# Nanobody design against a VapC family toxin

The target is a type II toxin-antitoxin system VapC family toxin from a Deltaproteobacteria bacterium.

Target sequence: MVVLDTCAWLWMCSESTKLSRAAREAITREQRHDGLVVSIISAWEIAKLVQKAKLSFSIPCSEWIEGAVRADGVTMHPLTPEICVESTELPGVFHGDPADQLIVATARLLGAPVVTGDRKIRDYAHVATLW

Starting nanobody, numbered sequentially rather than by an antibody scheme: QVQLVESGGGLVQAGGSLRLSCTASGRTFGNLGFAWFRQAPGKERDRVSAISGGLGLAWYHDSVKGRFTISRDNAKNTVYLQMNSLKPEDTAVYYCAAHEIGRTDGGTGYQYWGQGTQVTVSS

Predicted complex (target, then binder):
């Protein structure tokens, strides 16, 4: 089981060359076991990037998200009250924004690594990462 | 650079079918998104259908849902538009366009365009 951050999910779904070799291998391995977890906050992050014209798709954003949540091996994880509280009580110093905090809290509570190229998450000592 | 070449346009009677092809050259085809646009005389250019890079997710304008099918063949670097049950109002120049996901250069549209192919549907 692995948690994909927003960019890793986006790049997996778009067949981007920006995924590292280790990220691609982990995704391929976990797909066979339905072991890809994506926080629902990542769908919101993608929608915000489209709203801000920082990201665009060839199809409407809503259609893309509807298809991407059904990507092979992916399970969308809800923002539970426990995750919300954990995201504000992360041990040590974490420099990520609120969405990063929710993704990290999700991974910590699942006991799973985060697939991420984001240095703020990779440098954080209290979650395992893959990249 | 990506170059797009459309083909398959022509004259057809109402109720007939045509298949448009768009062949891409230059870059990696599989992670590009594509769309078909059409423009009738005196009208604005409208997006008819689109297909995402990667997952190949399809979208259709309501005016063509159930009649048109977009598909892609990555081995041939080609996108298709199968147009069935054609109506005179489908008469237009059809353009293929390509989109690079993740572009942040300020563009929100399609970065590459073909020259168009004429589709004429007679009553």
């Amino acid at each position: 089981m692995v948690v994909l951050d927003t960019c890793a999910w986006l790049w997996m779904c778009s067949e981007s060359t920006k995924l590292s070799r280790a990220a691609r291998e982990a995704i391929t391995r976990e797909q066979r076991h339905d072991g890809l977890v994506v926080s629902i906050i990542s769908a919101w992050e993608i929608a915000k990037l489209v709203q801000k014209a920082k990201l665009s798709f060839s199809i409407p954003c809503s259609e893309w998200i509807e298809g991407a949540v059904r990507a092979d091996g992916v399970t969308m994880h809800p923002l539970t009250p426990e995750i919300c509280v954990e995201s504000t009580e992360l041990p040590g110093v974490f420099h990520g924004d609120p969405a990063d905090q929710l993704i990290v809290a999700t991974a910590r509570l699942l006991g799973a690594p985060v697939v991420t190229g984001d240095r703020k998450i990779r440098d954080y000592a209290h979650v395992a990462t893959l990249w | 650079q990506v170059q797009l070449v459309e083909s398959g346009g022509g004259l057809v009677q109402a109720g007939g079918s045509l298949r448009l092809s768009c062949t891409a050259s230059g870059r990696t085809f599989g992670n590009l998104g594509f769309a078909w646009f059409r423009q009738a005389p005196g009208k604005e250019r409208d997006r008819v259908s689109a297909i995402s890079g990667g997952l190949g997710l399809a979208w259709y304008h309501d005016s063509v849902k159930g009649r048109f099918t977009i598909s892609r063949d990555n081995a041939k670097n080609t996108v298709y538009l199968q147009m069935n049950s054609l109506k005179p109002e489908d008469t237009a120049v059809y353009y293929c366009a390509a989109h690079e996901i993740g572009r942040t250069d300020g563009g929100t549209g399609y970065q590459y365009w073909g020259q168009g192919t004429q589709v004429t549907v007679s009553s």

All structures and binding outcomes here are computed predictions, not measurements.

## Gly102 to Thr

With Gly102 in CDR3 replaced by Thr, computed binding goes down. The glycine only grazes target Leu55 and Ser56, while threonine rests against target Trp11. Contacts shift elsewhere: binder His99 and Tyr110 lose hydrogen bonds to the target backbone, and Ile101 leaves target Ser14. These losses may outweigh new contacts around target Ser58. The starting design remains the running best.

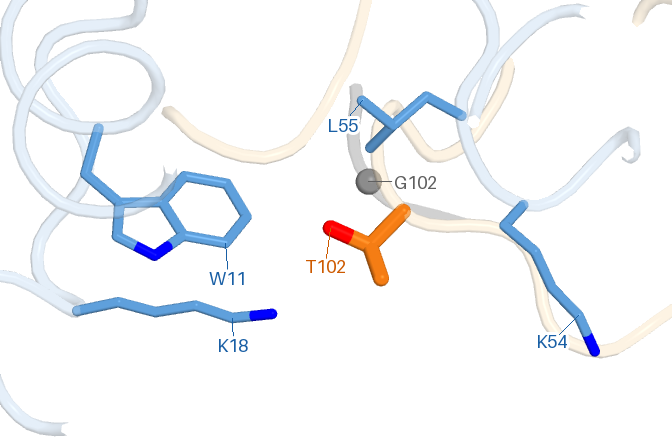
Gly102 to Thr beside target Trp11, Lys18, Lys54 and Leu55, with the old side chain gray, the new one orange and target residues blue. Here and below, any dashes link polar atoms that lie close in one sampled model; the text counts only contacts that most of the models share.

## Asn31 to Ser and Tyr110 to Ile

This variant, with Ser31 in CDR1 and Ile110 in CDR3, is predicted to bind better and becomes the running best. Position 31 stays at the edge of target Ser14 and Glu15. Ile110 gives up the tyrosine's packing and hydrogen bond at target Ser58, where binder Ala50 now packs. The contacts do not readily explain the gain, and neither replacement can be credited alone.

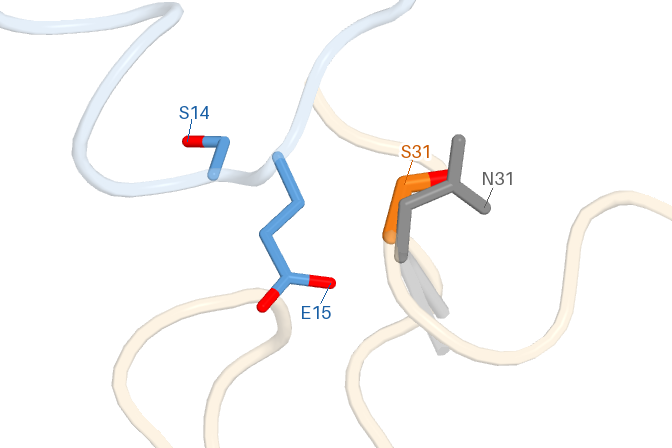
Asn31 to Ser near target Ser14 and Glu15.

## Ser31 to Gly and Ile51 to Leu

Gly31 together with Leu51 in CDR2 comes out behind in the prediction, so both are dropped. Position 31 still brushes target Ser14 and Glu15, and position 51 keeps its backbone hydrogen bond to target Ser58. With contacts unchanged, the cause is unclear, though glycine's flexibility could loosen CDR1.

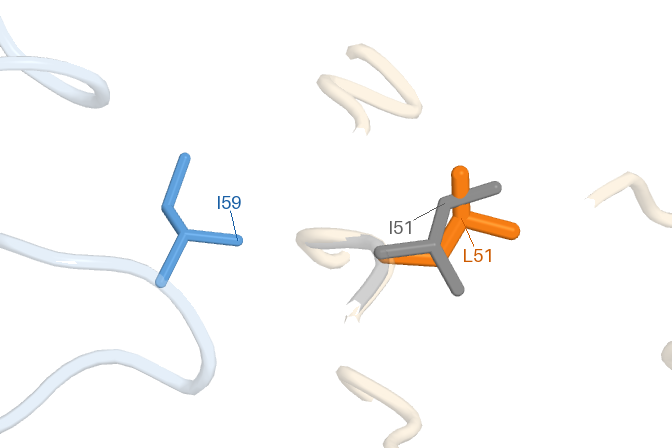
Ile51 to Leu near target Ile59.

## Gly53 to Leu and Gly54 to Asn

Replacing these CDR2 glycines with Leu and Asn makes computed binding fall sharply, and the running best stands. Both glycines lie close to target Cys13 and Ser14, but the variant cannot be placed reliably on the target. The loop may need glycine's small size or its unusual backbone angles at one or both positions.

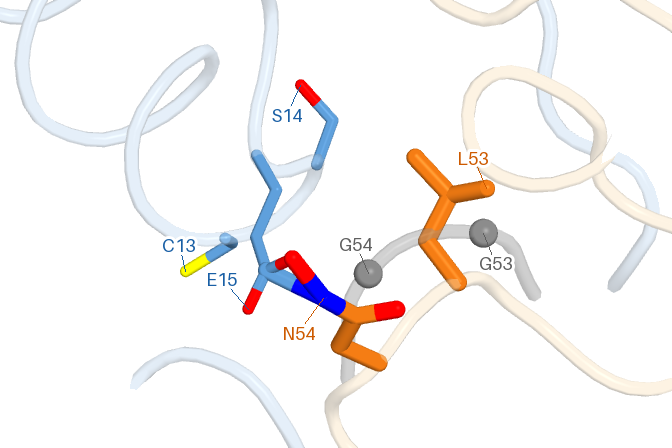
Gly53 to Leu and Gly54 to Asn beside target Cys13, Ser14 and Glu15.

## Ser31 to Lys and Gly33 to His

The variant carrying Lys31 and His33 in CDR1 is predicted to bind far worse and is set aside. Both positions previously made only glancing contact. Now the lysine forms a salt bridge with target Glu15 and the histidine packs against target Phe57 and Ser58, while binder Arg103 loses its backbone hydrogen bond to target Ser56. The added bulk may push CDR3 out of position.

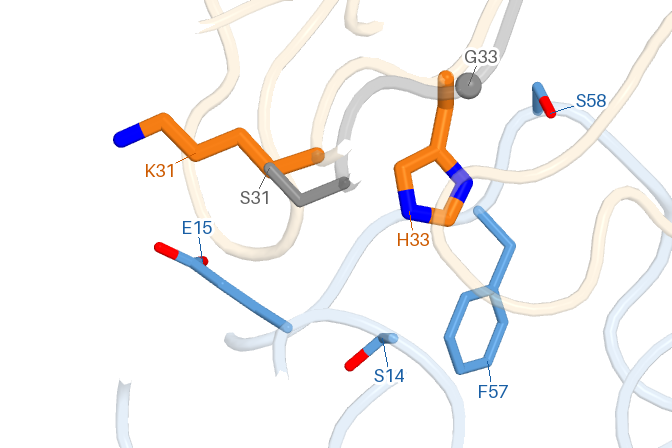
Ser31 to Lys and Gly33 to His with target Ser14, Glu15, Phe57 and Ser58.

## Ser52 to Leu and Arg103 to Lys

Leu52 in CDR2 combined with Lys103 in CDR3 comes out far behind in the prediction, and neither is kept. Ser52 had sat close to target Ser58, Ile59 and Trp64, and Arg103 had bonded to target Ser56 through its backbone. No dependable binding arrangement emerges for the variant. Leucine may be too large for that space, but the lysine could also be responsible.

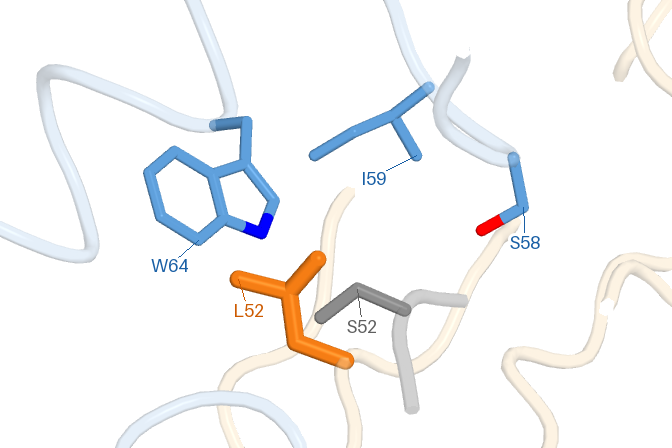
Ser52 to Leu near target Ser58, Ile59 and Trp64.

## Arg103 to Ile

Computed binding goes up when Arg103 becomes Ile, giving a new running best. In place of the arginine's backbone hydrogen bond to target Ser56, isoleucine packs against Leu10, Trp11 and Leu49 on the target's helices. This hydrophobic patch plausibly suits a branched hydrocarbon better than a charged side chain. Binder Thr104 also gains a backbone-to-backbone hydrogen bond with target Lys54.

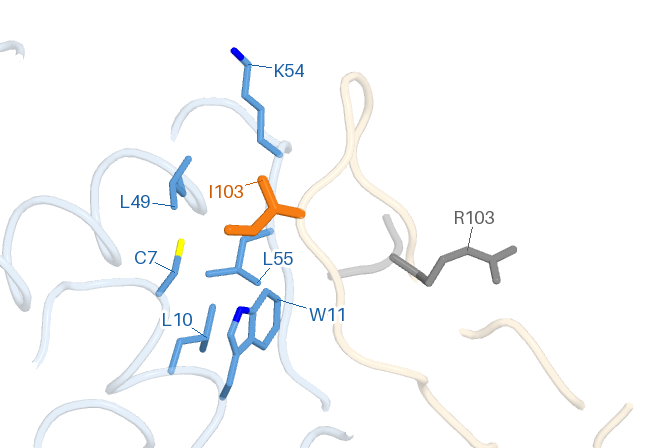
Arg103 to Ile among target Cys7, Leu10, Trp11, Leu49, Lys54 and Leu55, with the old binder laid onto the new pose.

## Leu55 to Arg and Gly102 to Tyr

With Arg55 in CDR2 and Tyr102 in CDR3, the nanobody is predicted to bind worse, leaving the running best unchanged. Binder Leu55 had packed on target Cys13 and Ala68 and shared a backbone hydrogen bond with Cys13. Arginine still touches Cys13 and reaches target Ala71 and the Gly67 backbone, but loses that original bond, and binder Leu57 leaves target Trp64. Tyr102, like glycine, hardly engages the target. Disturbed CDR2 packing is a possible cause.

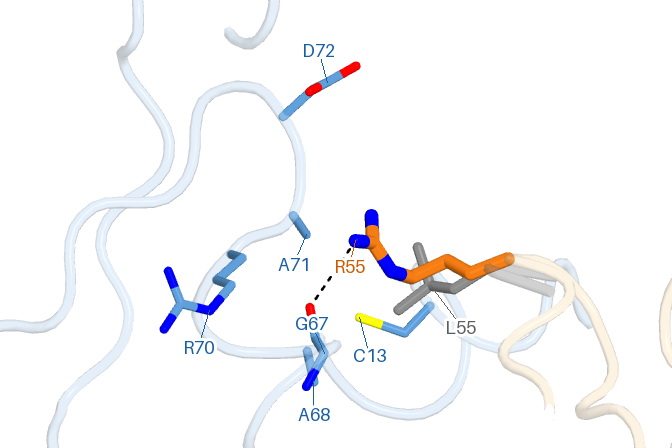
Leu55 to Arg near target Cys13, Gly67, Ala68 and Ala71.

## Gly54 to Asp and Thr104 to Asp

Aspartates at 54 in CDR2 and 104 in CDR3 send computed binding steeply down, and both are discarded. The variant has no trustworthy modelled position. Gly54 had bordered target Glu15, which could repel an aspartate, and Thr104 had bonded to the backbone of target Lys54. Since the variant with neutral Asn54 also fared badly, losing glycine may matter more than charge, though neither variant isolates it.

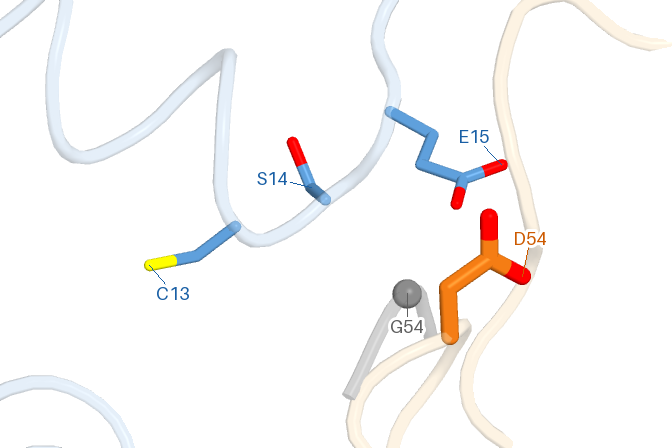
Gly54 to Asp beside target Cys13, Ser14 and Glu15.

## His99 to Arg and Gly102 to Phe

Arg99 and Phe102, both in CDR3, put this variant behind in the prediction, so the running best holds. His99 had hydrogen bonded to target Ser56 and packed on it and Phe57, whereas arginine keeps only the Ser56 packing. Phe102 stays peripheral. Backbone bonding to target Ser58 moves from binder Ile51 to Gly33 and Phe34, suggesting a shifted fit that either replacement could cause.

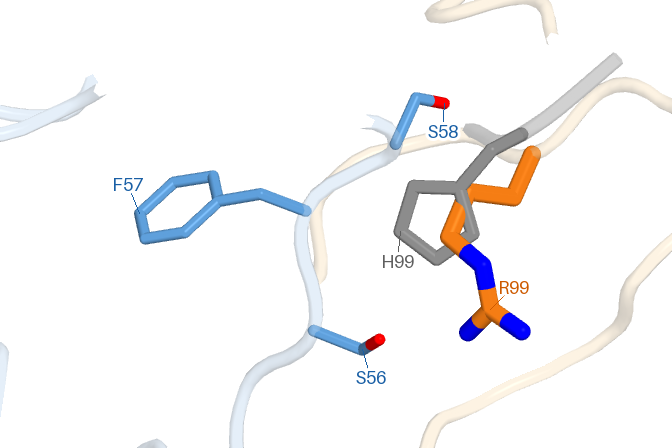
His99 to Arg against target Ser56, Phe57 and Ser58.

## Gly33 to Ser

Serine at position 33 in CDR1 leaves computed binding about level and is not adopted. Like glycine, it just skims target Ser58. Binder His99 gains packing on Ser58, while Ala50, Ile51 and His99 each give up some contact. A small side chain seems tolerated here.

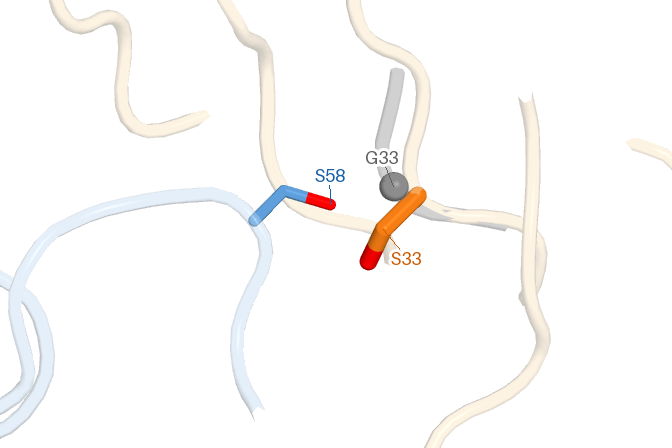
Gly33 to Ser next to target Ser58.

## Gly30 to Arg and His99 to Arg

Pairing Arg30 in CDR1 with Arg99 makes little difference to predicted binding, and the running best stays. Arg30 turns a faint contact into a salt bridge with target Glu15. Arg99 again lacks the histidine's hydrogen bonds but this time keeps its packing on target Phe57. The salt bridge may offset a cost at 99, or Phe102 may have caused the earlier decline.

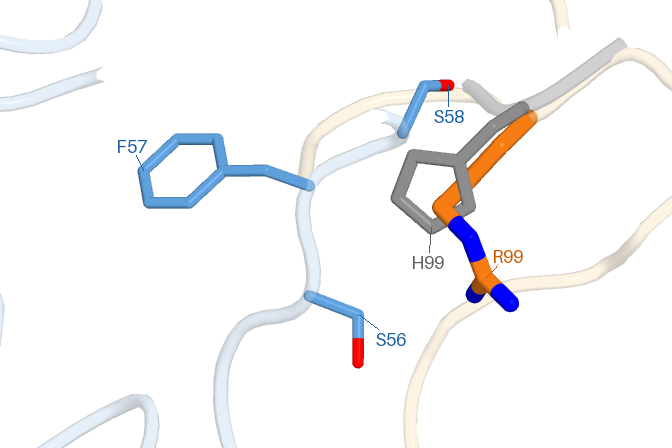
His99 to Arg alongside target Ser56, Phe57 and Ser58.

## Ile101 to Val and Gly102 to Thr

Val101 with Thr102 in CDR3 comes out ahead in the prediction and takes over as the running best. Valine keeps the isoleucine's packing on target Leu10, Ser14 and Phe57 but lets go of target Leu55. Thr102 makes only light contact, and binder Thr108 gains a hydrogen bond to target Ser56. Thr102 alone was unfavorable in the starting design, so its effect may depend on neighbors such as Val101 and Ile103.

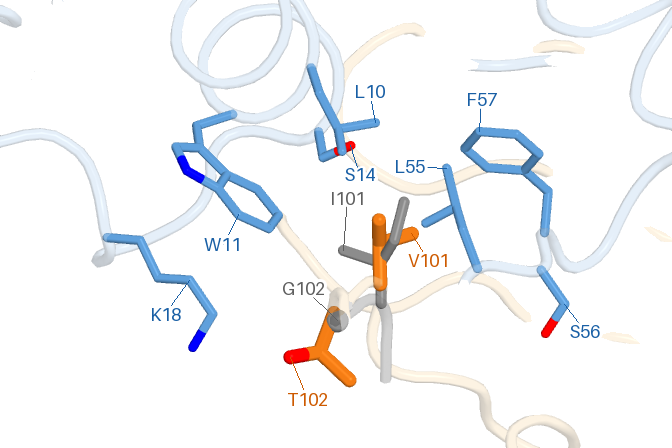
Ile101 to Val and Gly102 to Thr among target Leu10, Trp11, Ser14, Lys18, Leu55, Ser56 and Phe57.

## Gly33 to Ser and Gly107 to Ala

The prediction is essentially unchanged with Ser33 and Ala107, and neither is carried forward. Position 33 stays marginal to target Ser58, and 107 in CDR3 makes no lasting contact with either residue. Binder His99 again trades a hydrogen bond to target Ser56 for packing on Ser58, while Ala50 and Ser52 slip off target Ile59.

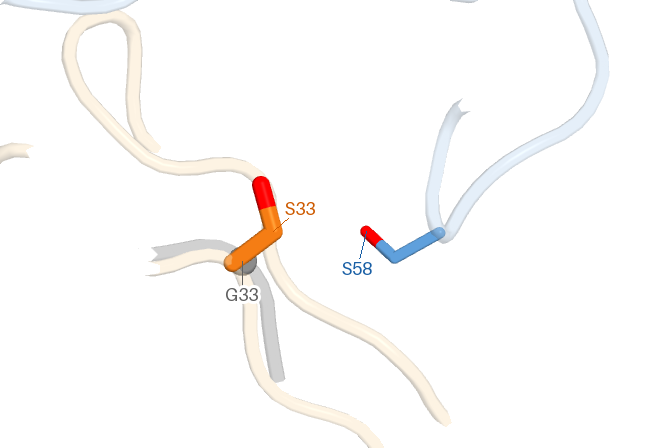
Gly33 to Ser by target Ser58.

## Trp59 to Met and Ile103 to Thr

Met59 in CDR2 plus Thr103 is predicted to bind much worse, so the running best is retained. Methionine covers target Ile59 and Pro60 as tryptophan did. Threonine touches target Trp11 and Leu55 but loses Leu10 and Leu49. Binder Thr104 and Asp105 also lose their hydrogen bond and salt bridge to target Lys54, and Val101 leaves target Ser14. A smaller, more polar residue probably anchors CDR3 poorly, although Met59 may contribute.

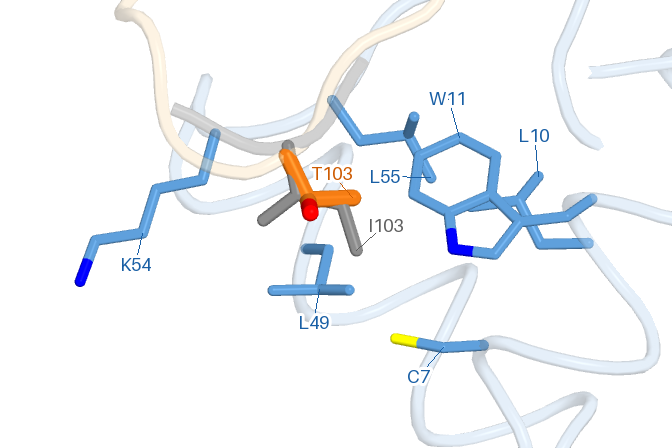
Ile103 to Thr among target Cys7, Leu10, Trp11, Leu49, Lys54 and Leu55.

## Gly30 to Ser

Computed binding holds steady with Ser30 in CDR1, and the running best is unchanged. Serine adds a hydrogen bond to target Glu15, which glycine only brushed. Such a bond may gain little if water solvates both partners equally well.

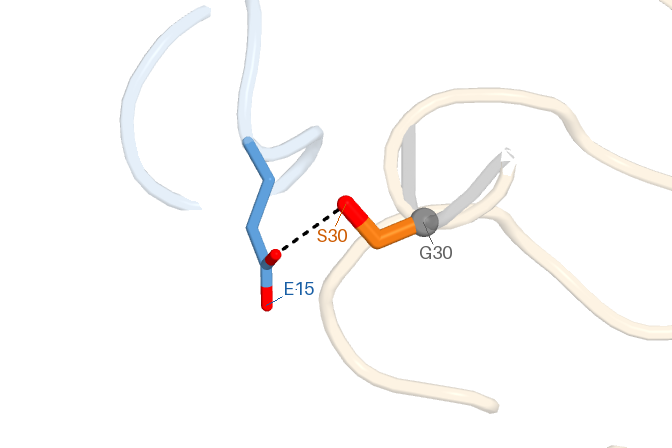
Gly30 to Ser with target Glu15.

## Ser52 to Thr

Thr52 in CDR2 is predicted to bind about as well as serine and is not kept. Both pack on target Ile59, although binder Ala50 loses its contact there. The extra methyl group appears to fit without net benefit.

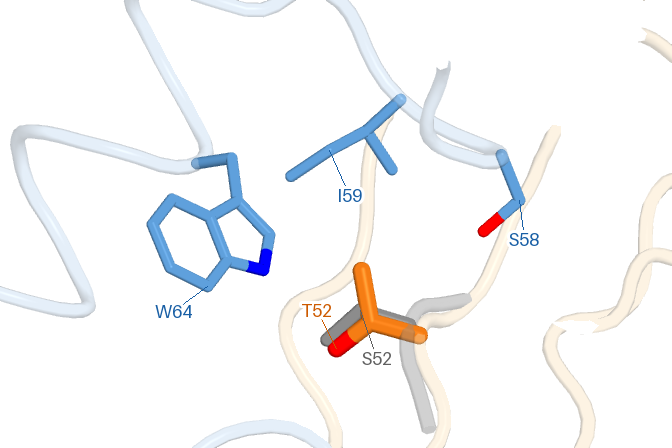
Ser52 to Thr near target Ser58, Ile59 and Trp64.

## The final design

The best design overall carries Asn31 to Ser, Ile101 to Val, Gly102 to Thr, Arg103 to Ile and Tyr110 to Ile. It is predicted to bind far better than the starting nanobody, with a confidently modelled interface.

Final sequence: QVQLVESGGGLVQAGGSLRLSCTASGRTFGSLGFAWFRQAPGKERDRVSAISGGLGLAWYHDSVKGRFTISRDNAKNTVYLQMNSLKPEDTAVYYCAAHEVTITDGGTGIQYWGQGTQVTVSS

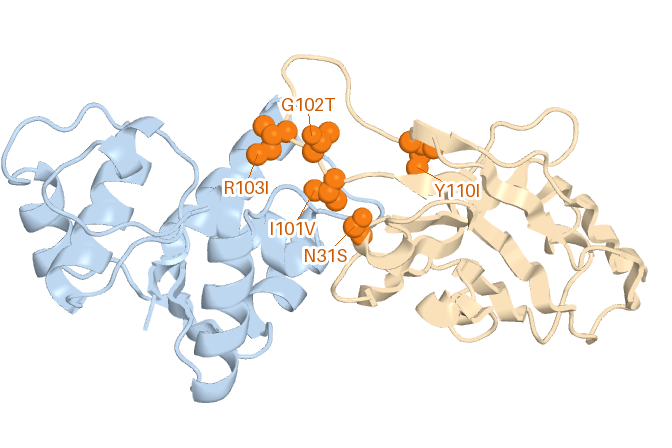
The whole final complex, with the target pale blue, the binder pale orange and side chains that differ from the start as orange spheres.

## What this target wants from a binder

The predictions favor hydrophobic CDR3 side chains against the target's helices. Isoleucine at binder position 103, on target Leu10, Trp11 and Leu49, is the one gain traced to a single replacement. Val101, accompanied by Thr102, covers target Leu10, Ser14 and Phe57.

Along the target loop from Lys54 to Ser58, the predictions favor polar partners. Binder Thr104 and acidic Asp105 hold Lys54, while His99, Thr108 and Gly109 bond to Ser56, and framework Arg47 and the Ile51 backbone bond to Ser58. CDR2 supplies more hydrophobic packing, with binder Leu55 on target Cys13 and Ala68, and binder Leu57 and Trp59 around target Ile59.

The predictions also favor small residues at binder positions 33 and 52 and glycines at 53 and 54. Bulk at those sites, aromatic rings at 102, arginine at 55 and polar or charged residues at 103 look best avoided, though most of that evidence comes from paired replacements. New salt bridges or hydrogen bonds to target Glu15 come with no computed gain in the variants that introduce them.